# Mutating a minibinder against a bacterial archease domain-containing protein

The target was an archease domain-containing protein from bacteria.

Target sequence: MKEIQTGFVILDHPADLGIEAHGKTLAESFEQAALGLMSVIVDLATVEPIQSKKLQLKAADVEQLLVKWLAEILYLYDGQRFVASTFTVTKLAPDQLNATVRGEKLSAAKHLTKLDVKAITYHQLLVCEDEQGARVRVFLDI

Starting binder sequence: NRAIEGLSPEQQREYGRQARRIWQEFAYADYLRYKARERAGLPVTKAEYRAAEAARVERFRREHPEYYPFLLLLLQ

Predicted complex (target, then binder):
Amino acid sequence: MKEIQTGFVILDHPADLGIEAHGKTLAESFEQAALGLMSVIVDLATVEPIQSKKLQLKAADVEQLLVKWLAEILYLYDGQRFVASTFTVTKLAPDQLNATVRGEKLSAAKHLTKLDVKAITYHQLLVCEDEQGARVRVFLDI
Amino acid sequence: NRAIEGLSPEQQREYGRQARRIWQEFAYADYLRYKARERAGLPVTKAEYRAAEAARVERFRREHPEYYPFLLLLLQ
């Protein structure tokens, strides 16, 4: 005979933050995921999209491609000090992505930064697409 | 760390980028194993996931000692 106890427990979860993004196409969902990532990192209202960079990425499958896509955007920020705020995916195949990203150089006087993101993870990664649209999910290590 | 102190800021950022890239490649290999477990109806437990992450750190240290200090910064 088991008794149900009133109470709660704290579950052992690593500190992370999930993004789920939607679009009419998979390319749009990738664009929205990138926007979600940068919205965690910086107040996007403080970022002017005055400079552009072209990206070409390859991967083994679309799931790895999503992770590489977001990882490259993160590298632009923490490795090159470029704050991307506008994302246009111009080609998306299971193993390849071409995009143009727009933003500007990071400036402490101008940009309001928020959370540090350490890495893009494969935890609970989801990439799905059907006739109704596309959805992706990715968890960030913060 | 003395290895880190001998690098310019640009070099430190590039080493950090390489450490993250390698870590994510190892993470992808683990992801493929987890997906195979799910397809077989035997999803990994939380304990197995944590053990696999610890093994991933050790593999990284062994195979890429030059980047390991930067992995430690990433994981703290």

All structures and binding effects described here came from computation, and none from measurement.

## L74V

The first candidate carried L74V, in the binder's third helix, and predicted binding stayed about the same. Leucine had rested against target K118, which the shorter valine only grazed. Binder R20 also lost its contact with the target's own L74 and its hydrogen bond to the K118 backbone. The starting sequence remained the working design.

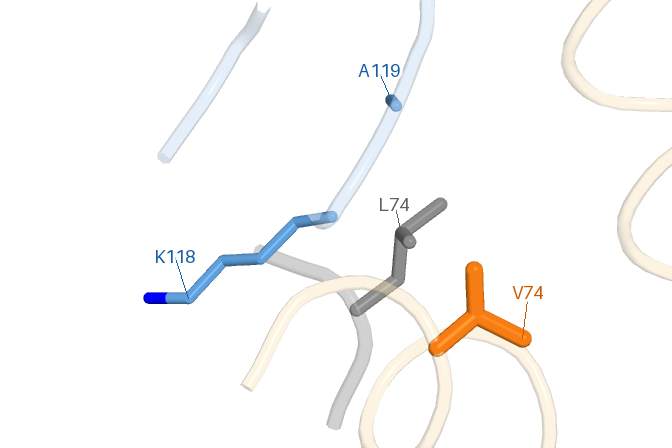
L74V beside target K118 and A119, with the old side chain gray, the new one orange and target residues blue. In every panel, a dashed line is a polar contact in that particular model; the text counts only contacts that most of the models share.

## Q24L

With Q24L, in the binder's first helix, the modelled interface improved. Glutamine had made a hydrogen bond to the backbone of target I120, whereas leucine settled against target V67. So we traded a polar contact for a hydrophobic one, and covering that valine was probably worth more than the bond. This candidate became the working design.

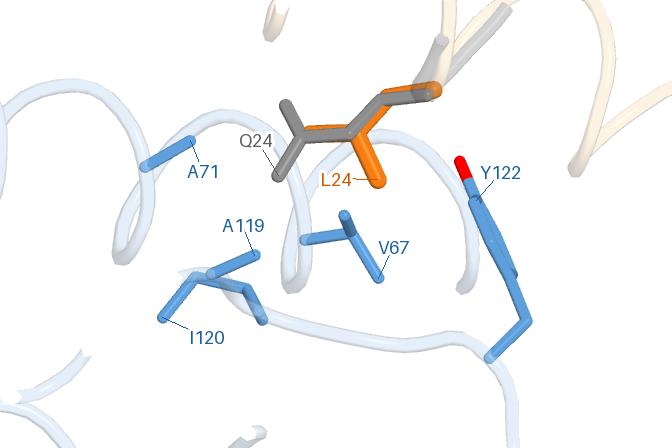
Q24L among target V67, A71, A119, I120 and Y122.

## Y31H

Further along the same helix, Y31H gave a better predicted binder. Tyrosine had lain against target Y122 and L125. Histidine kept the Y122 contact and added a hydrogen bond to target E63, while binder K35 gained a salt bridge to that same glutamate. The smaller polar ring seemed well suited to a spot between an aromatic and an acidic residue. H31 joined L24 in the working design.

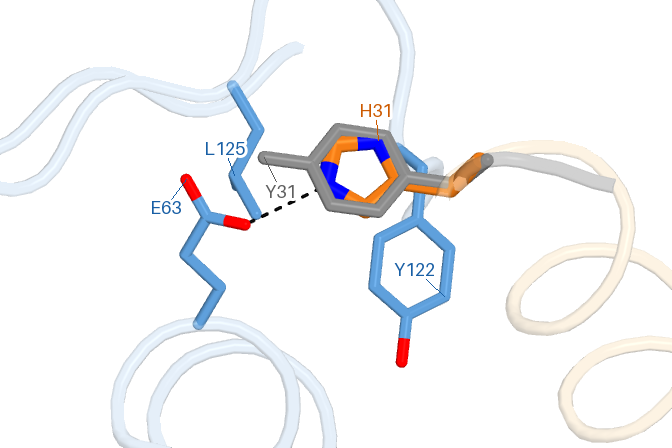
Y31H with target E63, Y122 and L125.

## H31G

H31G was computed to be strongly unfavorable. The candidate could not be placed on the target with confidence, so we had no new contacts to read. Glycine has no side chain to bond with target E63 or lean on Y122, and it tends to destabilize helices. Either effect could have mattered, and histidine stayed.

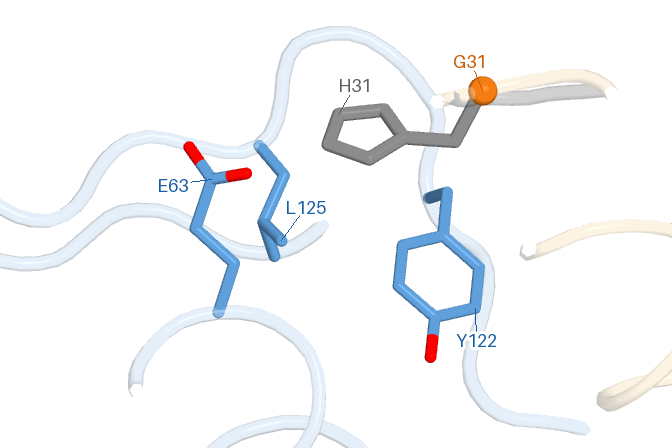
H31G laid onto the earlier design's pose, near target E63, Y122 and L125.

## Y28D

Y28D, also in the first helix, made a far poorer predicted binder, with no reliable binding arrangement. Tyrosine had touched target A60, D61, Q64 and Y122, and formed a hydrogen bond with D61. Aspartate is probably too short to span that surface, and it would bring a negative charge toward an acidic residue. The mutation was discarded.

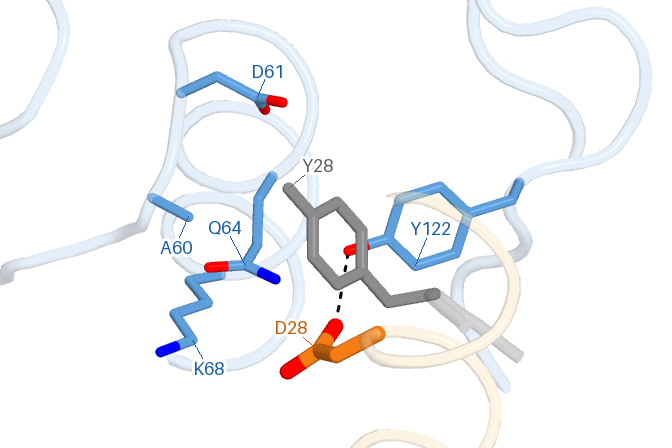
Y28D with target A60, D61, Q64, K68 and Y122.

## E25K

The modelled interface deteriorated with E25K. This first-helix glutamate had only brushed target Q64 and K68, and lysine found no lasting partner. Why would so faint a contact matter? Charges act over a distance, so replacing an acid near target K68 with another lysine may have turned attraction into repulsion. The working design kept E25.

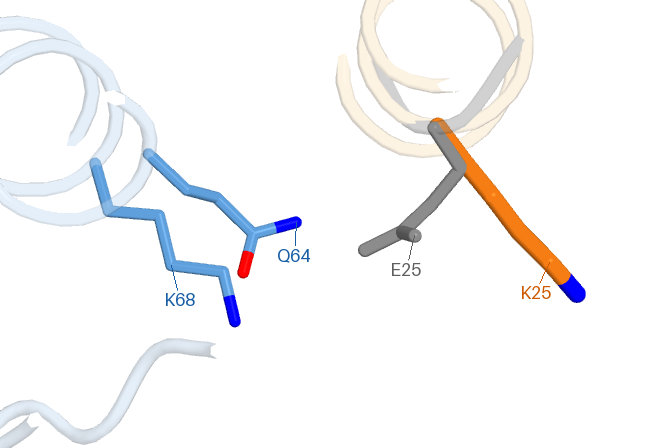
E25K near target Q64 and K68.

## L32M

L32M left predicted binding essentially unchanged. Leucine and methionine both made only glancing contact with target D61 from the first helix. Swapping one hydrophobic side chain for another at the rim of the interface apparently offered little, and leucine was retained.

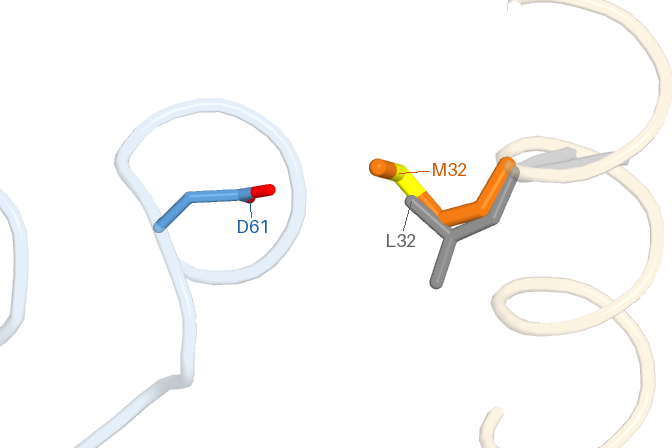
L32M beside target D61.

## L24H

Back at binder position 24, L24H was computed to be highly unfavorable. Histidine lay against target A71 instead of V67. The target's K118 also lost both its backbone hydrogen bond with binder R20 and its contact with binder L74. Leucine had now outperformed two polar residues here, suggesting a hydrophobic preference, and the rigid ring may additionally have disturbed the surrounding fit. L24 stayed.

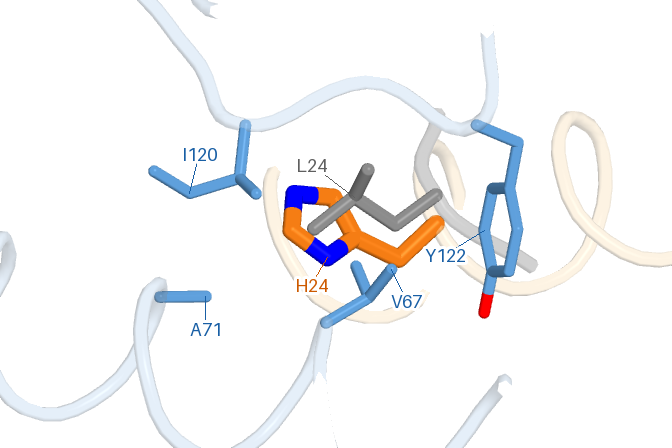
L24H among target V67, A71, I120 and Y122.

## Y49L

In the binder's second helix, Y49L was computed to be roughly neutral. Tyrosine had just reached target H123, and leucine made no persistent contact. Binder L74 also slipped away from target K118. Neither contact appeared to contribute much, and the working design stayed as it was.

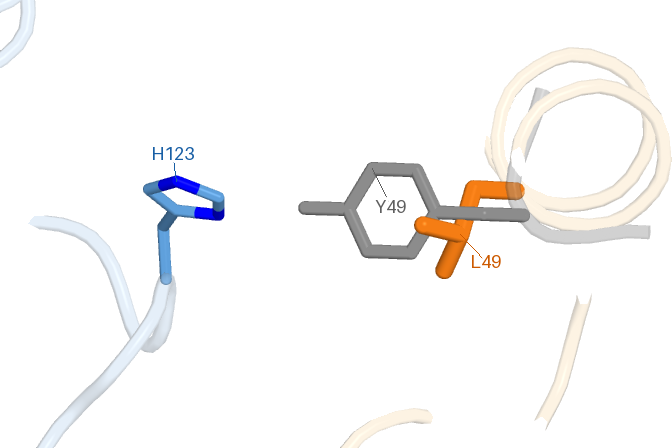
Y49L near target H123.

## Y28N

The candidate with Y28N was a much poorer predicted binder. No dependable arrangement emerged to replace tyrosine's contacts with target A60, D61, Q64 and Y122. Asparagine is about the size of aspartate but neutral, so charge repulsion could not explain both results. Loss of the large aromatic side chain was the likelier common cause, and Y28 was kept.

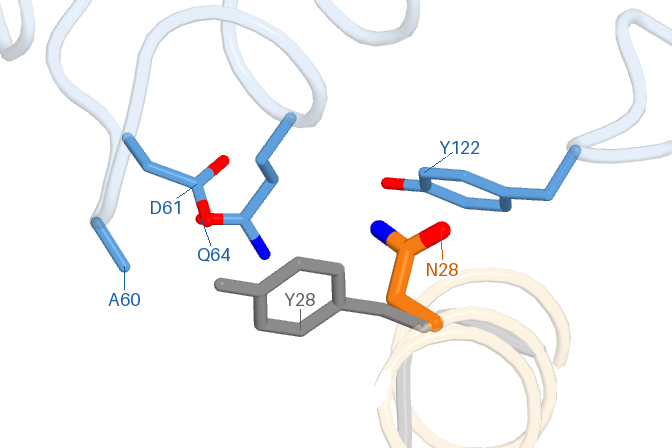
Y28N laid onto the earlier design's pose, near target A60, D61, Q64 and Y122.

## R20Y

With R20Y, in the first helix, the modelled interface deteriorated. Arginine had touched target L74, formed a salt bridge with D78 and donated a hydrogen bond to the K118 backbone. Tyrosine instead met target A71 and A119 and bonded to the I120 backbone. These new contacts apparently could not replace a long, charged side chain linking the target's helix and strand. We kept R20.

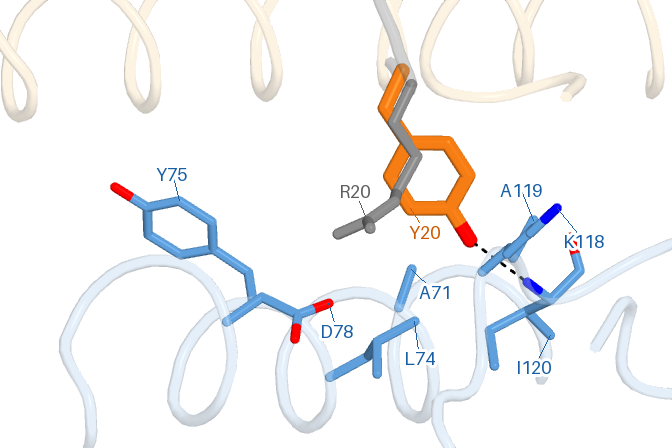
R20Y amid target A71, L74, Y75, D78, K118, A119 and I120.

## Q76N

Q76N, at the binder's C-terminus, made no appreciable difference to predicted binding. The backbone of Q76 had formed a hydrogen bond with target K118, while asparagine left only a faint contact. A chain end is often mobile, which may explain why that bond counted for little. The mutation was not adopted.

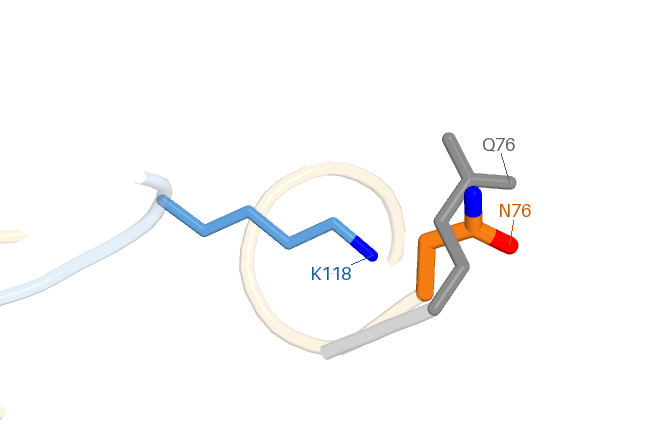
Q76N beside target K118.

## R17N

R17N, in the first helix, was computed to be favorable. Arginine had leaned on target Y75, and asparagine kept that contact while adding a hydrogen bond to its backbone. One turn away, binder R13 stopped resting on target G79 and moved against D78, bonding to its backbone, although this brought it near the like-charged target R81. The shorter side chain plausibly allowed a closer fit here. N17 entered the working design alongside L24 and H31.

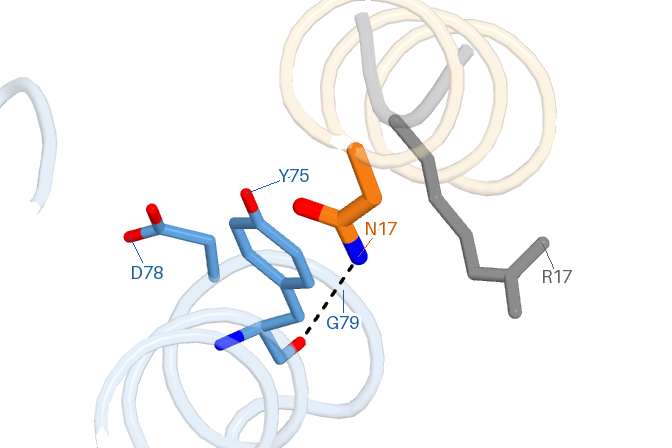
R17N with target Y75, D78 and G79.

## L74M

Predicted binding held about level with L74M in the binder's third helix. Leucine's contact with target K118 gave way to light touches on K118 and A119, and binder L24 lost contact with target Y122. Taken with the valine result, this suggested a position tolerant of different hydrophobic shapes. Leucine remained.

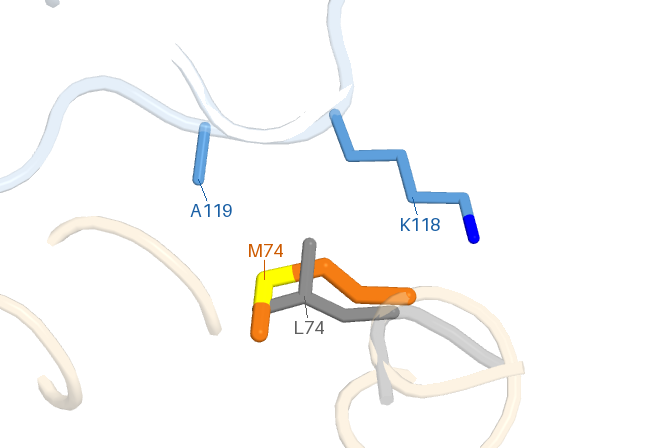
L74M beside target K118 and A119.

## R21Y

The modelled interface deteriorated sharply with R21Y. This first-helix arginine had formed a salt bridge with target E72 and lain against Y75. Tyrosine still touched Y75 but offered E72 only a hydrogen bond. Binder R13 returned from target D78 to G79, binder R20 gained contact with D78, and binder N17 lost its bond to the Y75 backbone. Losing the charge pair and unsettling the neighbors probably both contributed, and R21 stayed.

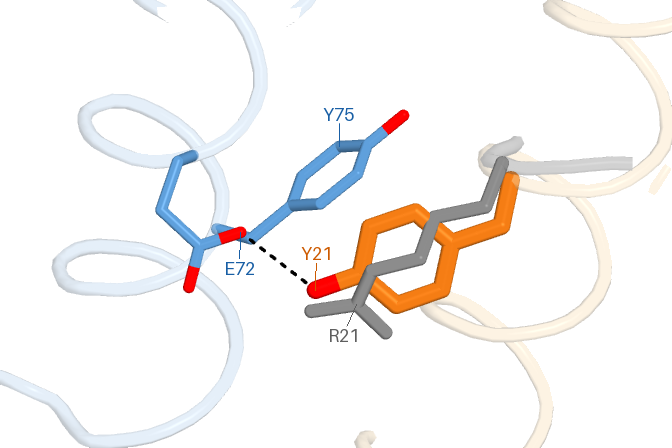
R21Y with target E72 and Y75.

## E14K

E14K, in the first helix, produced a poorer predicted binder. Glutamate had rested on target G79, while lysine held no consistent contact. Binder R13 gained contact with G79, and binder L24 lost touch with target Y122. The contacts gave no clear explanation, though extra positive charge near binder R13 and target R81 might have been unwelcome. E14 was retained.

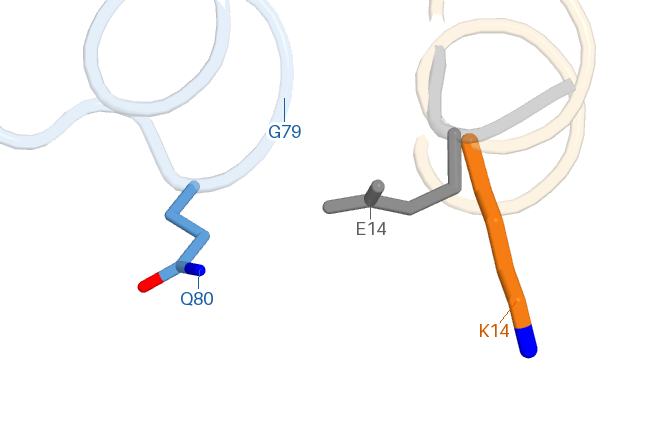
E14K near target G79 and Q80.

## The final design and what this target wants

The best design overall carried Q24L, Y31H and R17N. It was a far better predicted binder than the starting sequence, with a confidently modelled interface.

Final binder sequence: NRAIEGLSPEQQREYGNQARRIWLEFAYADHLRYKARERAGLPVTKAEYRAAEAARVERFRREHPEYYPFLLLLLQ

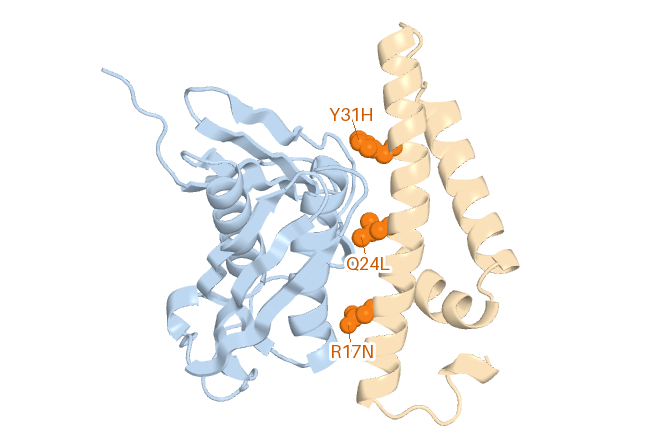
The whole final complex, with the target pale blue, the binder pale orange and side chains that differ from the start as orange spheres.

So what did the predictions favor? The binder's first helix carried the interface. It did best with a large aromatic residue, Y28, spanning target A60, D61, Q64 and Y122, and an aliphatic one, L24, against target V67 and Y122. Small polar hydrogen-bonding side chains suited the flanks: H31 toward target E63, and N17 toward the Y75 backbone.

The predictions also favored complementary charges, with binder R20 facing target D78, R21 facing E72 and E25 facing K68, where the final model showed a salt bridge. Binder K35 paired with target E63 as well, though it was never varied. The substitutions tried at binder positions 32, 49, 74 and 76 mattered little.

On the binder, the predictions argued against tyrosine at 20 or 21, lysine at 14 or 25, polar residues at 24, short polar side chains at 28 and glycine at 31.